A glutamate on a strand of the target, a YybH family protein from Actinomycetes, was the most distinctive residue of the site. The starting nanobody met it with a lysine salt bridge, a tyrosine hydrogen bond and the rings of a tryptophan and a phenylalanine. Nearby lay a largely hydrophobic surface bordered by further acidic residues. All structures and binding effects described here were predicted by computation, and none was measured in the laboratory.

The target sequence was: MSGVTDPATLPGVFADAFNSGDPAAVERLFEPGAVFVTEPGHLVSGAGRRQATGDFLRLGVPIAITLRHSYVSDDIALLIGDFVIAGTGPGGDPVHIEGTATDVARRGADGCWRYVIDNPPGTDR

The starting nanobody, numbered sequentially along its chain rather than by an antibody scheme, was: QVQLQESGGGLVQSGGSLRLSCAASRNLLQYFWMGWYRQAPGNQRELVASILIPDFTDYVDSVKGRFTISRDIAENTVYLQMNSLNPEDTAVYYCKGFDLEPPSGKSYWGKGTQVTVSS

A model of the two together, with the target as the first chain:
């Protein structure tokens, strides 16, 4: 698959990659320097972000994302989406995580959009 | 209603170890993020260690290699194993859980447990 050329499709492409269980497919959708907000006021980057994403993938529970808004200015997009991670987790335990993320994507020199800021807490304090 | 309750604090000699427990009233897999904070007298409460569902852990530099956060889903409990303790680790330790559930996320704090490290 070639890269994402319409930033409004990025959340759907991410959900497909996440649900495929392929770490490389997921990571191609992030800039190497992208950050992941773990709770309001706290984030991880670099190897920590990649490890966190991989751990979510290994949870084996699917994600569904509904894009609420896409705001684009030049090479920057603000993507606001409702997500649900729900199903049966390790050991048969129920998992249900949902929220509204406020993510930032950027169009690279290759014309492809990638996440720069992954912010599941959204506007939470 | 108490959502999180810490235990395991106490007095320990420098170089010693303690294991803190945080018992949750909810299934741990419903929290997006859980963490341990500490607050020494006169200081702001600071993050020490965190665990993101399912098992991603992160630590502040001053405790890396000495502290380990972990969880037991069956017991609904998060732990902080503290080794090689020094007097600078003296503080009240708090457990925090962050739940993303709409319309907005909510943080839950325990009441805290005192850790005192004597020289």
């Amino acid at each position: 698959m070639s890269g994402v050329t319409d930033p409004a499709t990025l959340p759907g492409v991410f959900a497909d990659a996440f649900n495929s269980g392929d770490p490389a497919a997921v990571e191609r959708l992030f800039e190497p320097g992208a950050v992941f907000v773990t709770e309001p006021g706290h984030l991880v980057s670099g190897a920590g972000r990649r490890q966190a994403t991989g751990d979510f993938l290994r949870l084996g529970v699917p994600i569904a994302i509904t894009l609420r808004h896409s705001y684009v200015s030049d090479d920057i997009a603000l993507l606001i989406g409702d997500f649900v991670i729900a199903g049966t987790g390790p050991g048969g335990d129920p998992v249900h995580i949902e929220g509204t993320a406020t993510d930032v994507a950027r169009r690279g020199a290759d014309g492809c959009w990638r996440y720069v800021i992954d912010n599941p807490p959204g506007t939470d304090r | 209603q108490v959502q999180l309750q810490e235990s395991g604090g106490g007095l320990v000699q420098s170089g010693g170890s303690l294991r803190l427990s945080c018992a949750a009233s909810r299934n741990l897999l419903q929290y997006f993020w859980m963490g341990w904070y500490r607050q020494a007298p006169g200081n702001q409460r600071e993050l020490v260690a965190s665990i993101l569902i399912p098992d991603f852990t992160d630590y502040v530099d001053s405790v890396k290699g000495r502290f380990t956060i972990s969880r037991d889903i069956a017991e609904n409990t998060v732990y902080l194993q503290m080794n090689s303790l020094n007097p600078e680790d003296t503080a009240v330790y708090y457990c925090k859980g962050f739940d993303l559930e709409p319309p907005s996320g909510k943080s839950y704090w325990g009441k805290g447990t005192q850790v005192t490290v004597s020289s």

In the starting model, binder F32, L52, I53 and L100 covered the hydrophobic surface, which included target F36, F56, F83, I97 and P120. Binder W33, Y37, K96 and F98 surrounded the glutamate, target E39. Each variant was made from, and compared with, the best design up to that point, called the parent.

For predicted binding to the target, L52->I/L100->I was strongly detrimental. In the parent, L52 in CDR2 rested on target F36 and T38, and L100 in CDR3 on target F83, P120 and P121. The variant could not be placed reliably on the target. Isoleucine keeps the volume of leucine but branches next to the backbone, so shape probably mattered at one position or both.

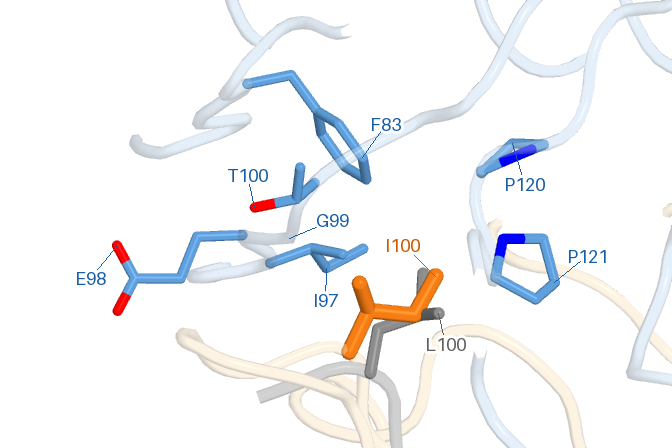
Binder edit L100->I near target F83, P120 and P121, with the old side chain in gray, the new one in orange and target residues in blue. Here and below, any dashes link polar atoms that lie close in one sampled model; the description keeps to bonds found in a majority of the models.

In silico, F98->L lowered affinity for the target sharply. The ring of this CDR3 residue had lain against target E39, P40, P121 and D124, and no dependable complex emerged once it was replaced. Flat aromatic faces pack well against proline, an interaction that leucine may have been unable to reproduce.

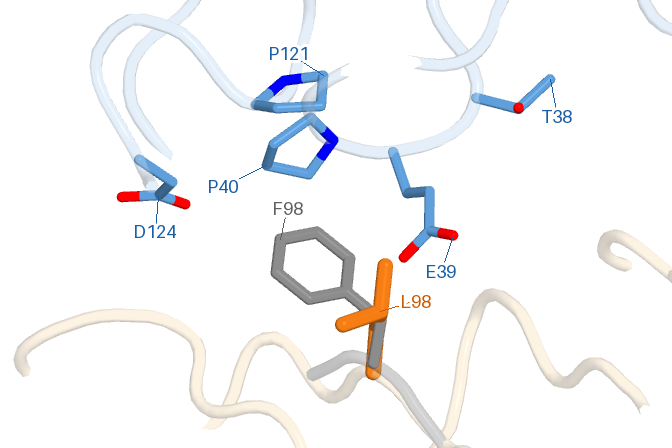
Binder edit F98->L, overlaid on the parent's pose, with target E39, P40, P121 and D124.

When L29->S/F98->W was tried, binding dropped steeply according to the model. Binder L29 in CDR1 had touched target D93, and binder F98 had lain by target P40 and P121, but the variant's position was uncertain. Serine offers less packing surface and tryptophan demands more room, so either edit could have caused the loss.

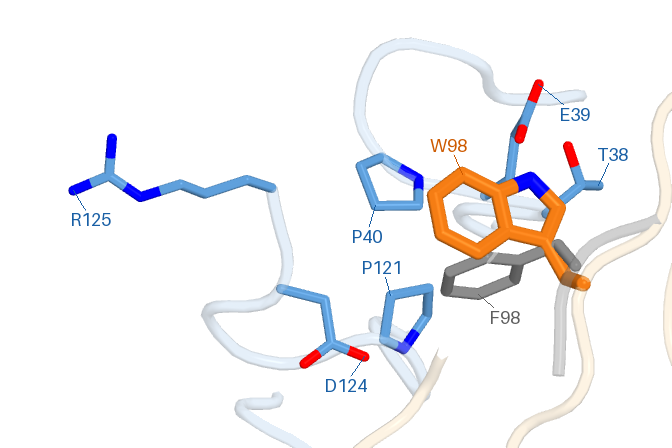
Binder edit F98->W, overlaid on the parent's pose, with target E39, P40, P121 and D124.

What L52->I alone did to predicted binding was weaken it greatly. The leucine's packing against target F36 and T38 gave way to a complex with no well-defined arrangement, which suggested that hydrophobicity was not enough at this position. This edit was sufficient for a loss like that of the earlier isoleucine pair, leaving the effect of L100->I unknown.

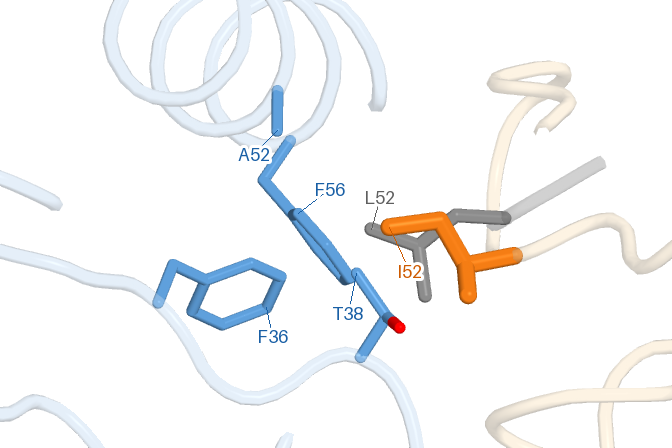
Binder edit L52->I beside target F36, T38, A52 and F56.

Versus the parent, P102->E was predicted to bind far worse. The CDR3 proline had packed against target E98, and the variant found no convincing placement. Repulsion between neighbouring carboxylates was a plausible cause.

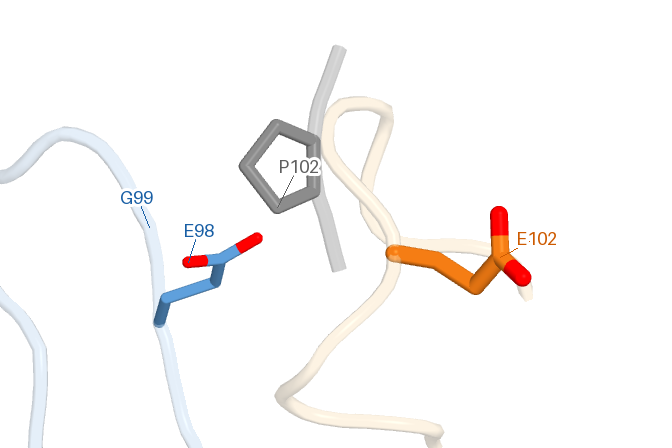
Binder edit P102->E, overlaid on the parent's pose, with target E98 and G99.

After L52->Q, modelled binding of the target deteriorated severely. A polar amide replaced the hydrocarbon that had met target F36 and T38, and no trustworthy structure resulted. Taken with the isoleucine result, this implied that the position needed both the nonpolar character and the shape of leucine.

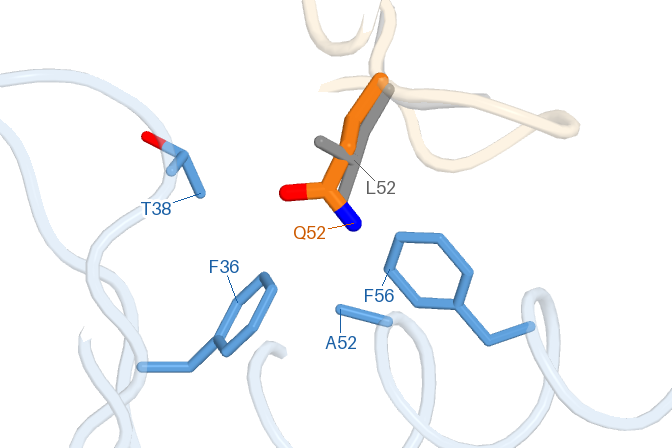
Binder edit L52->Q beside target F36, T38, A52 and F56.

For computed binding to the target, P102->Y was beneficial. Tyrosine packed against target E98 as proline had, and the adjacent binder E101 gained a backbone-to-backbone hydrogen bond with that same residue. Removing the proline may have let the loop settle along the target strand, while an uncharged ring preserved packing without the repulsion expected of glutamate. This variant became the parent.

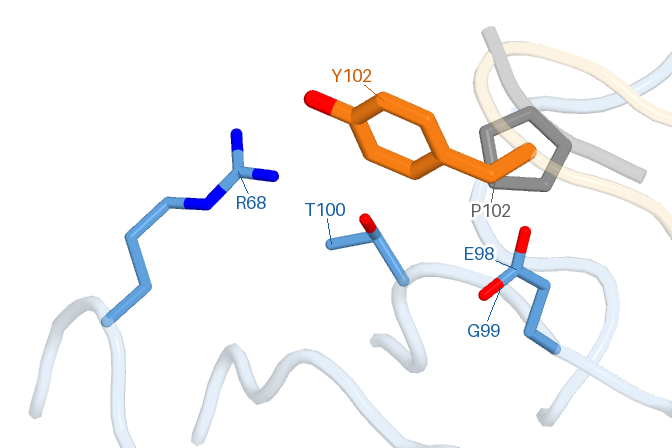
Binder edit P102->Y beside target R68, E98, G99 and T100.

In silico, G105->Y reduced affinity for the target by a wide margin. The backbone of this CDR3 glycine had formed a hydrogen bond with target D124, whereas the variant had no reliable binding geometry. A bulky ring may have crowded the contact or disfavored a loop conformation available to glycine.

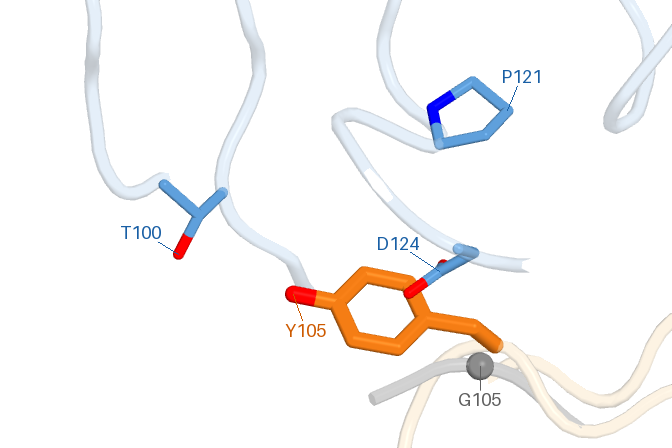
Binder edit G105->Y, overlaid on the parent's pose, with target T100, P121 and D124.

With F98->V, binding to the target fell heavily in the model. Valine is short and branched, and probably could not span the surface that the ring had covered across target E39, P40, P121 and D124. As with leucine here, the complex was too uncertain for new contacts to be assigned.

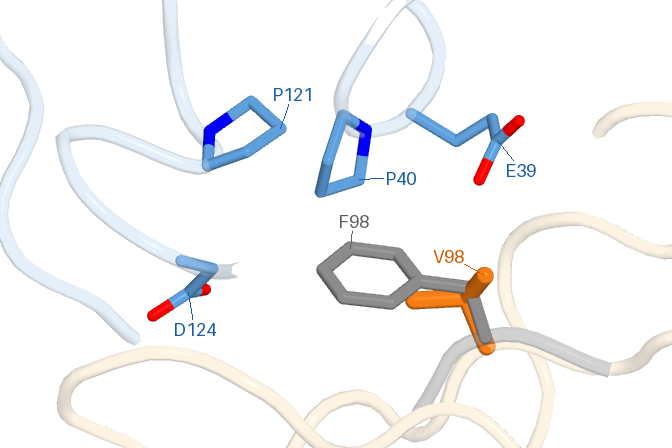
Binder edit F98->V, overlaid on the parent's pose, with target E39, P40, P121 and D124.

The predicted effect of P54->N was to weaken binding greatly. This CDR2 proline had rested on D55 and L59 in a target helix, and the variant lacked a credible bound arrangement. The polar asparagine side chain may have fitted poorly against that helix, or altered the turn of the loop.

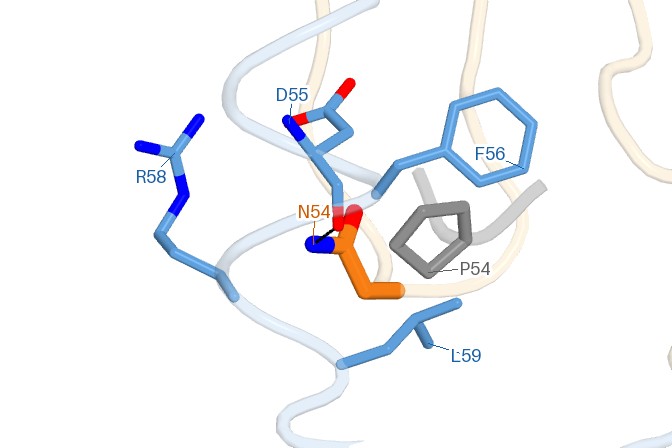
Binder edit P54->N beside target D55, F56, R58 and L59.

Relative to the parent, F32->Y/P54->G was expected to bind better. In CDR1, Y32 kept the contacts with target F56 and I97 and exchanged target T38 for P120. G54 only grazed target D55 and no longer reached L59. Elsewhere, binder N27 gained a hydrogen bond to target D93, binder L29 reached target V95, and the backbone of binder F56 formed a hydrogen bond with target D55. Binder Y37 lost its hydrogen bond to target H42, and binder F98 its packing on target E39.

Glycine may have allowed a backbone adjustment that asparagine did not, but the gain could not be assigned to either edit alone. Both were carried forward.

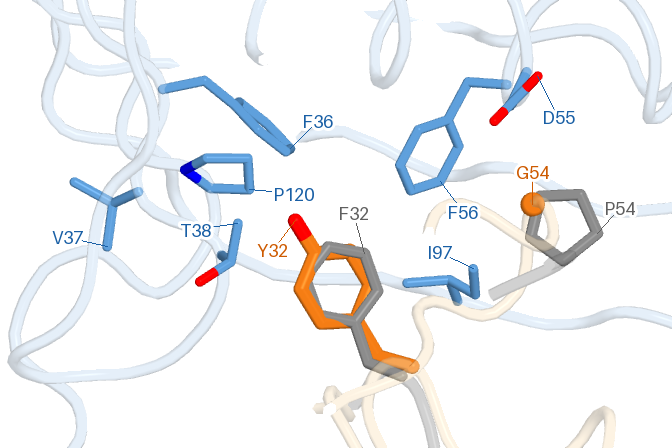
Binder edits F32->Y/P54->G with target T38, D55, F56, I97 and P120.

Following F98->G, predicted binding deteriorated. The ring's contacts with target P40, P121 and D124 disappeared, and glycine made no lasting contact in their place. Target E39 also lost its hydrogen bond from binder Y37 and its salt bridge with binder K96. Binder W33 shifted from target T38 to P40, while binder F56 picked up target T38. The ring thus appeared to support the polar network around the glutamate. The loss was milder than with leucine or valine, but the parent had changed, so these variants were not directly comparable.

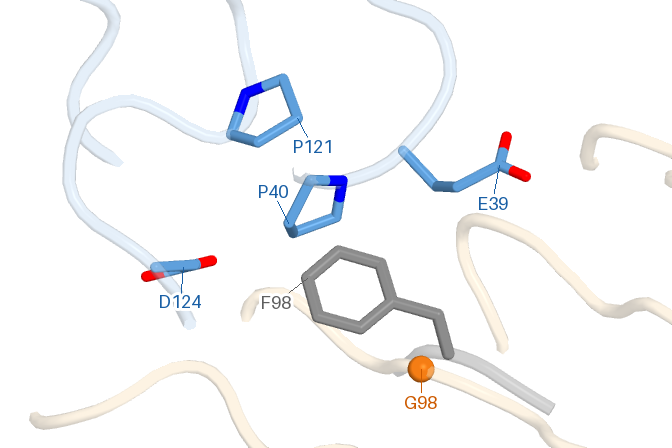
Binder edit F98->G beside target E39, P40, P121 and D124.

For modelled binding to the target, G105->N was detrimental. Where glycine had bonded to target D124 through its backbone, asparagine both hydrogen-bonded to that residue and packed against it, so the contacts did not explain the loss. Together with the tyrosine variant, it suggested that the loop preferred the conformational freedom of glycine.

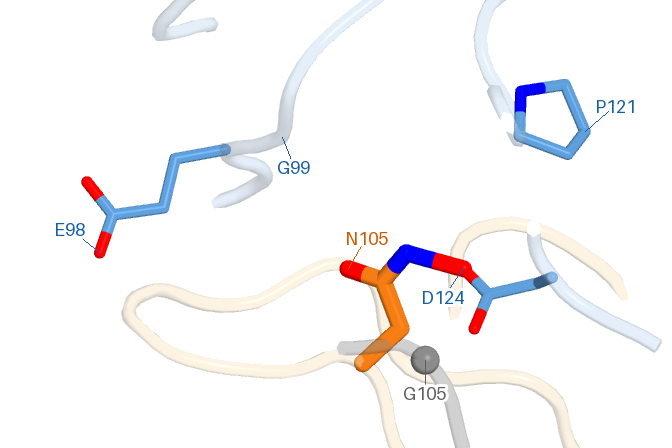
Binder edit G105->N beside target E98, G99, P121 and D124.

In silico, W33->F raised affinity for the target. The smaller CDR1 ring retained the packing against target T38 and E39, and binder K96 now packed against that glutamate in addition to forming its salt bridge. Trimming the ring may have given the lysine room to lie closer. The edit was kept in the new parent.

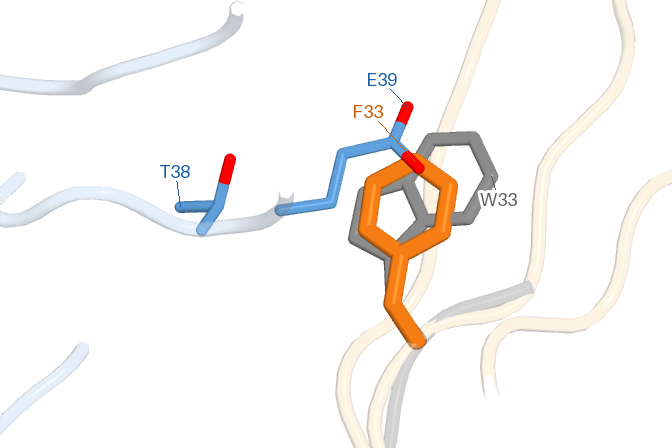
Binder edit W33->F beside target T38 and E39.

When Y31->F/Y32->F was tried, binding rose according to the model. Binder residue 31 had no persistent contact with the target in either form. Residue 32, restored to phenylalanine, kept target F56, I97 and P120 and added target F36 and T38. Binder Q30 gained a hydrogen bond to the backbone of target P94, and binder F98 recovered its packing on target E39. A ring without a hydroxyl plausibly suited this nonpolar surface better, although an indirect contribution from residue 31 could not be excluded. Both edits passed into the parent.

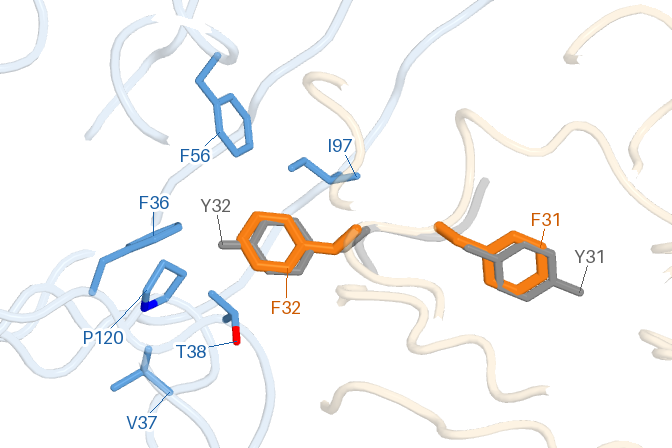
Binder edits Y31->F/Y32->F with target F36, T38, F56, I97 and P120.

What I53->F did to computed binding was weaken it. The CDR2 isoleucine had packed against target F56 and L59. Phenylalanine kept these and extended to target I85, V95 and I97, while binder L52 gained contact with target F56 and binder I73 with target D93. The added contacts did not account for the outcome, though fitting the larger ring may have introduced strain.

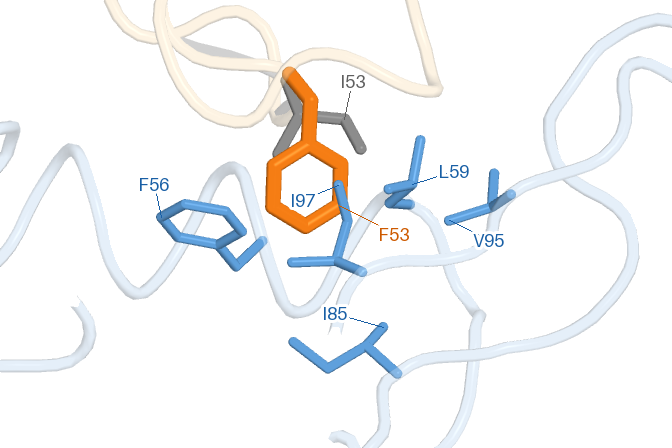
Binder edit I53->F among target F56, L59, I85, V95 and I97.

Compared with the parent, L100->D was predicted to bind far worse. Aspartate preserved the backbone-to-backbone hydrogen bond with target E98, but gave up the leucine's packing on target F83 and P120 and brought a negative charge close to target D124. Binder N27 also lost its hydrogen bond to target D93, and binder Y37 and I53 lost their packing on target H42 and L59, respectively, although binder I73 gained contact with target D93. Lost hydrophobic packing and charge repulsion probably acted together.

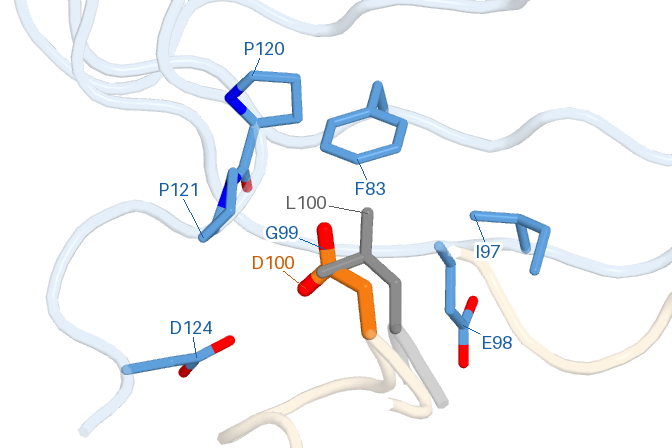
Binder edit L100->D beside target F83, E98, P120 and D124.

After Q30->S, predicted binding of the target remained comparable. The shorter CDR1 side chain lost the hydrogen bond to the backbone of target P94 and made no stable contact of its own. That bond apparently contributed little, perhaps because water could satisfy the same groups. The parent, with Q30, was retained.

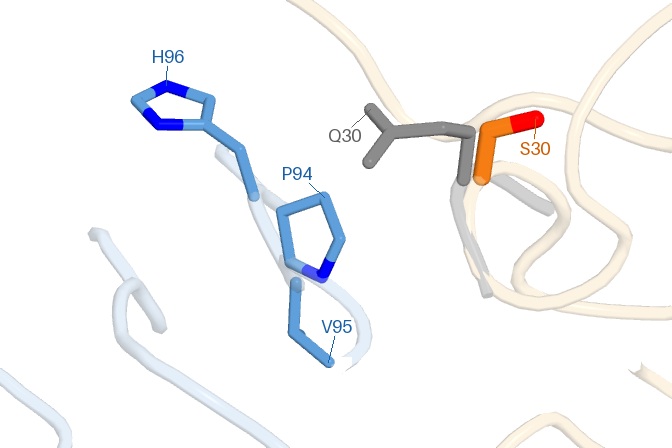
Binder edit Q30->S beside target P94, V95 and H96.

The best design overall carried Y31->F/W33->F/P54->G/P102->Y, with residue 32 back at its original phenylalanine. It was predicted to bind far better than the starting nanobody, and its interface was modelled with confidence.

Its sequence was: QVQLQESGGGLVQSGGSLRLSCAASRNLLQFFFMGWYRQAPGNQRELVASILIGDFTDYVDSVKGRFTISRDIAENTVYLQMNSLNPEDTAVYYCKGFDLEYPSGKSYWGKGTQVTVSS

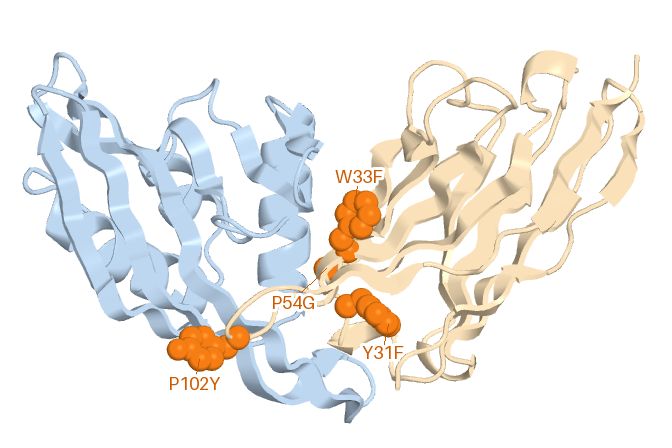
The whole final complex, with the target in pale blue, the binder in pale orange and the side chains that differ from the start as orange spheres.

Taken together, the predictions favored a binder that covered the target's hydrophobic surface with nonpolar side chains of the appropriate shape. Binder F32 lay across target F36, T38, F56, I97 and P120, accompanied by L52 on target T38, I53 on target F56 and L59, and L100 on target F83 and P120. Around target E39, they favored phenylalanine at binder positions 33 and 98, alongside the hydrogen bond from Y37 and the salt bridge from K96. Those polar residues were never edited, nor was binder F56 on the target helix, so their importance rested on modelled contacts alone.

Along target E98, the predictions favored an uncharged tyrosine at binder position 102, with backbone hydrogen bonds from binder residues 100 and 101. Glycine was preferred at binder position 105, beside target D124, and was accommodated at position 54, although it was never tested alone there. The binder changes to avoid were acidic side chains at 100 and 102 near the target's own carboxylates, isoleucine or glutamine at 52, asparagine at 54, added bulk at 53 or 105, and loss of the ring at 98. Additional contacts did not by themselves improve predicted binding, which appeared to depend more on how well each side chain matched the local shape and charge.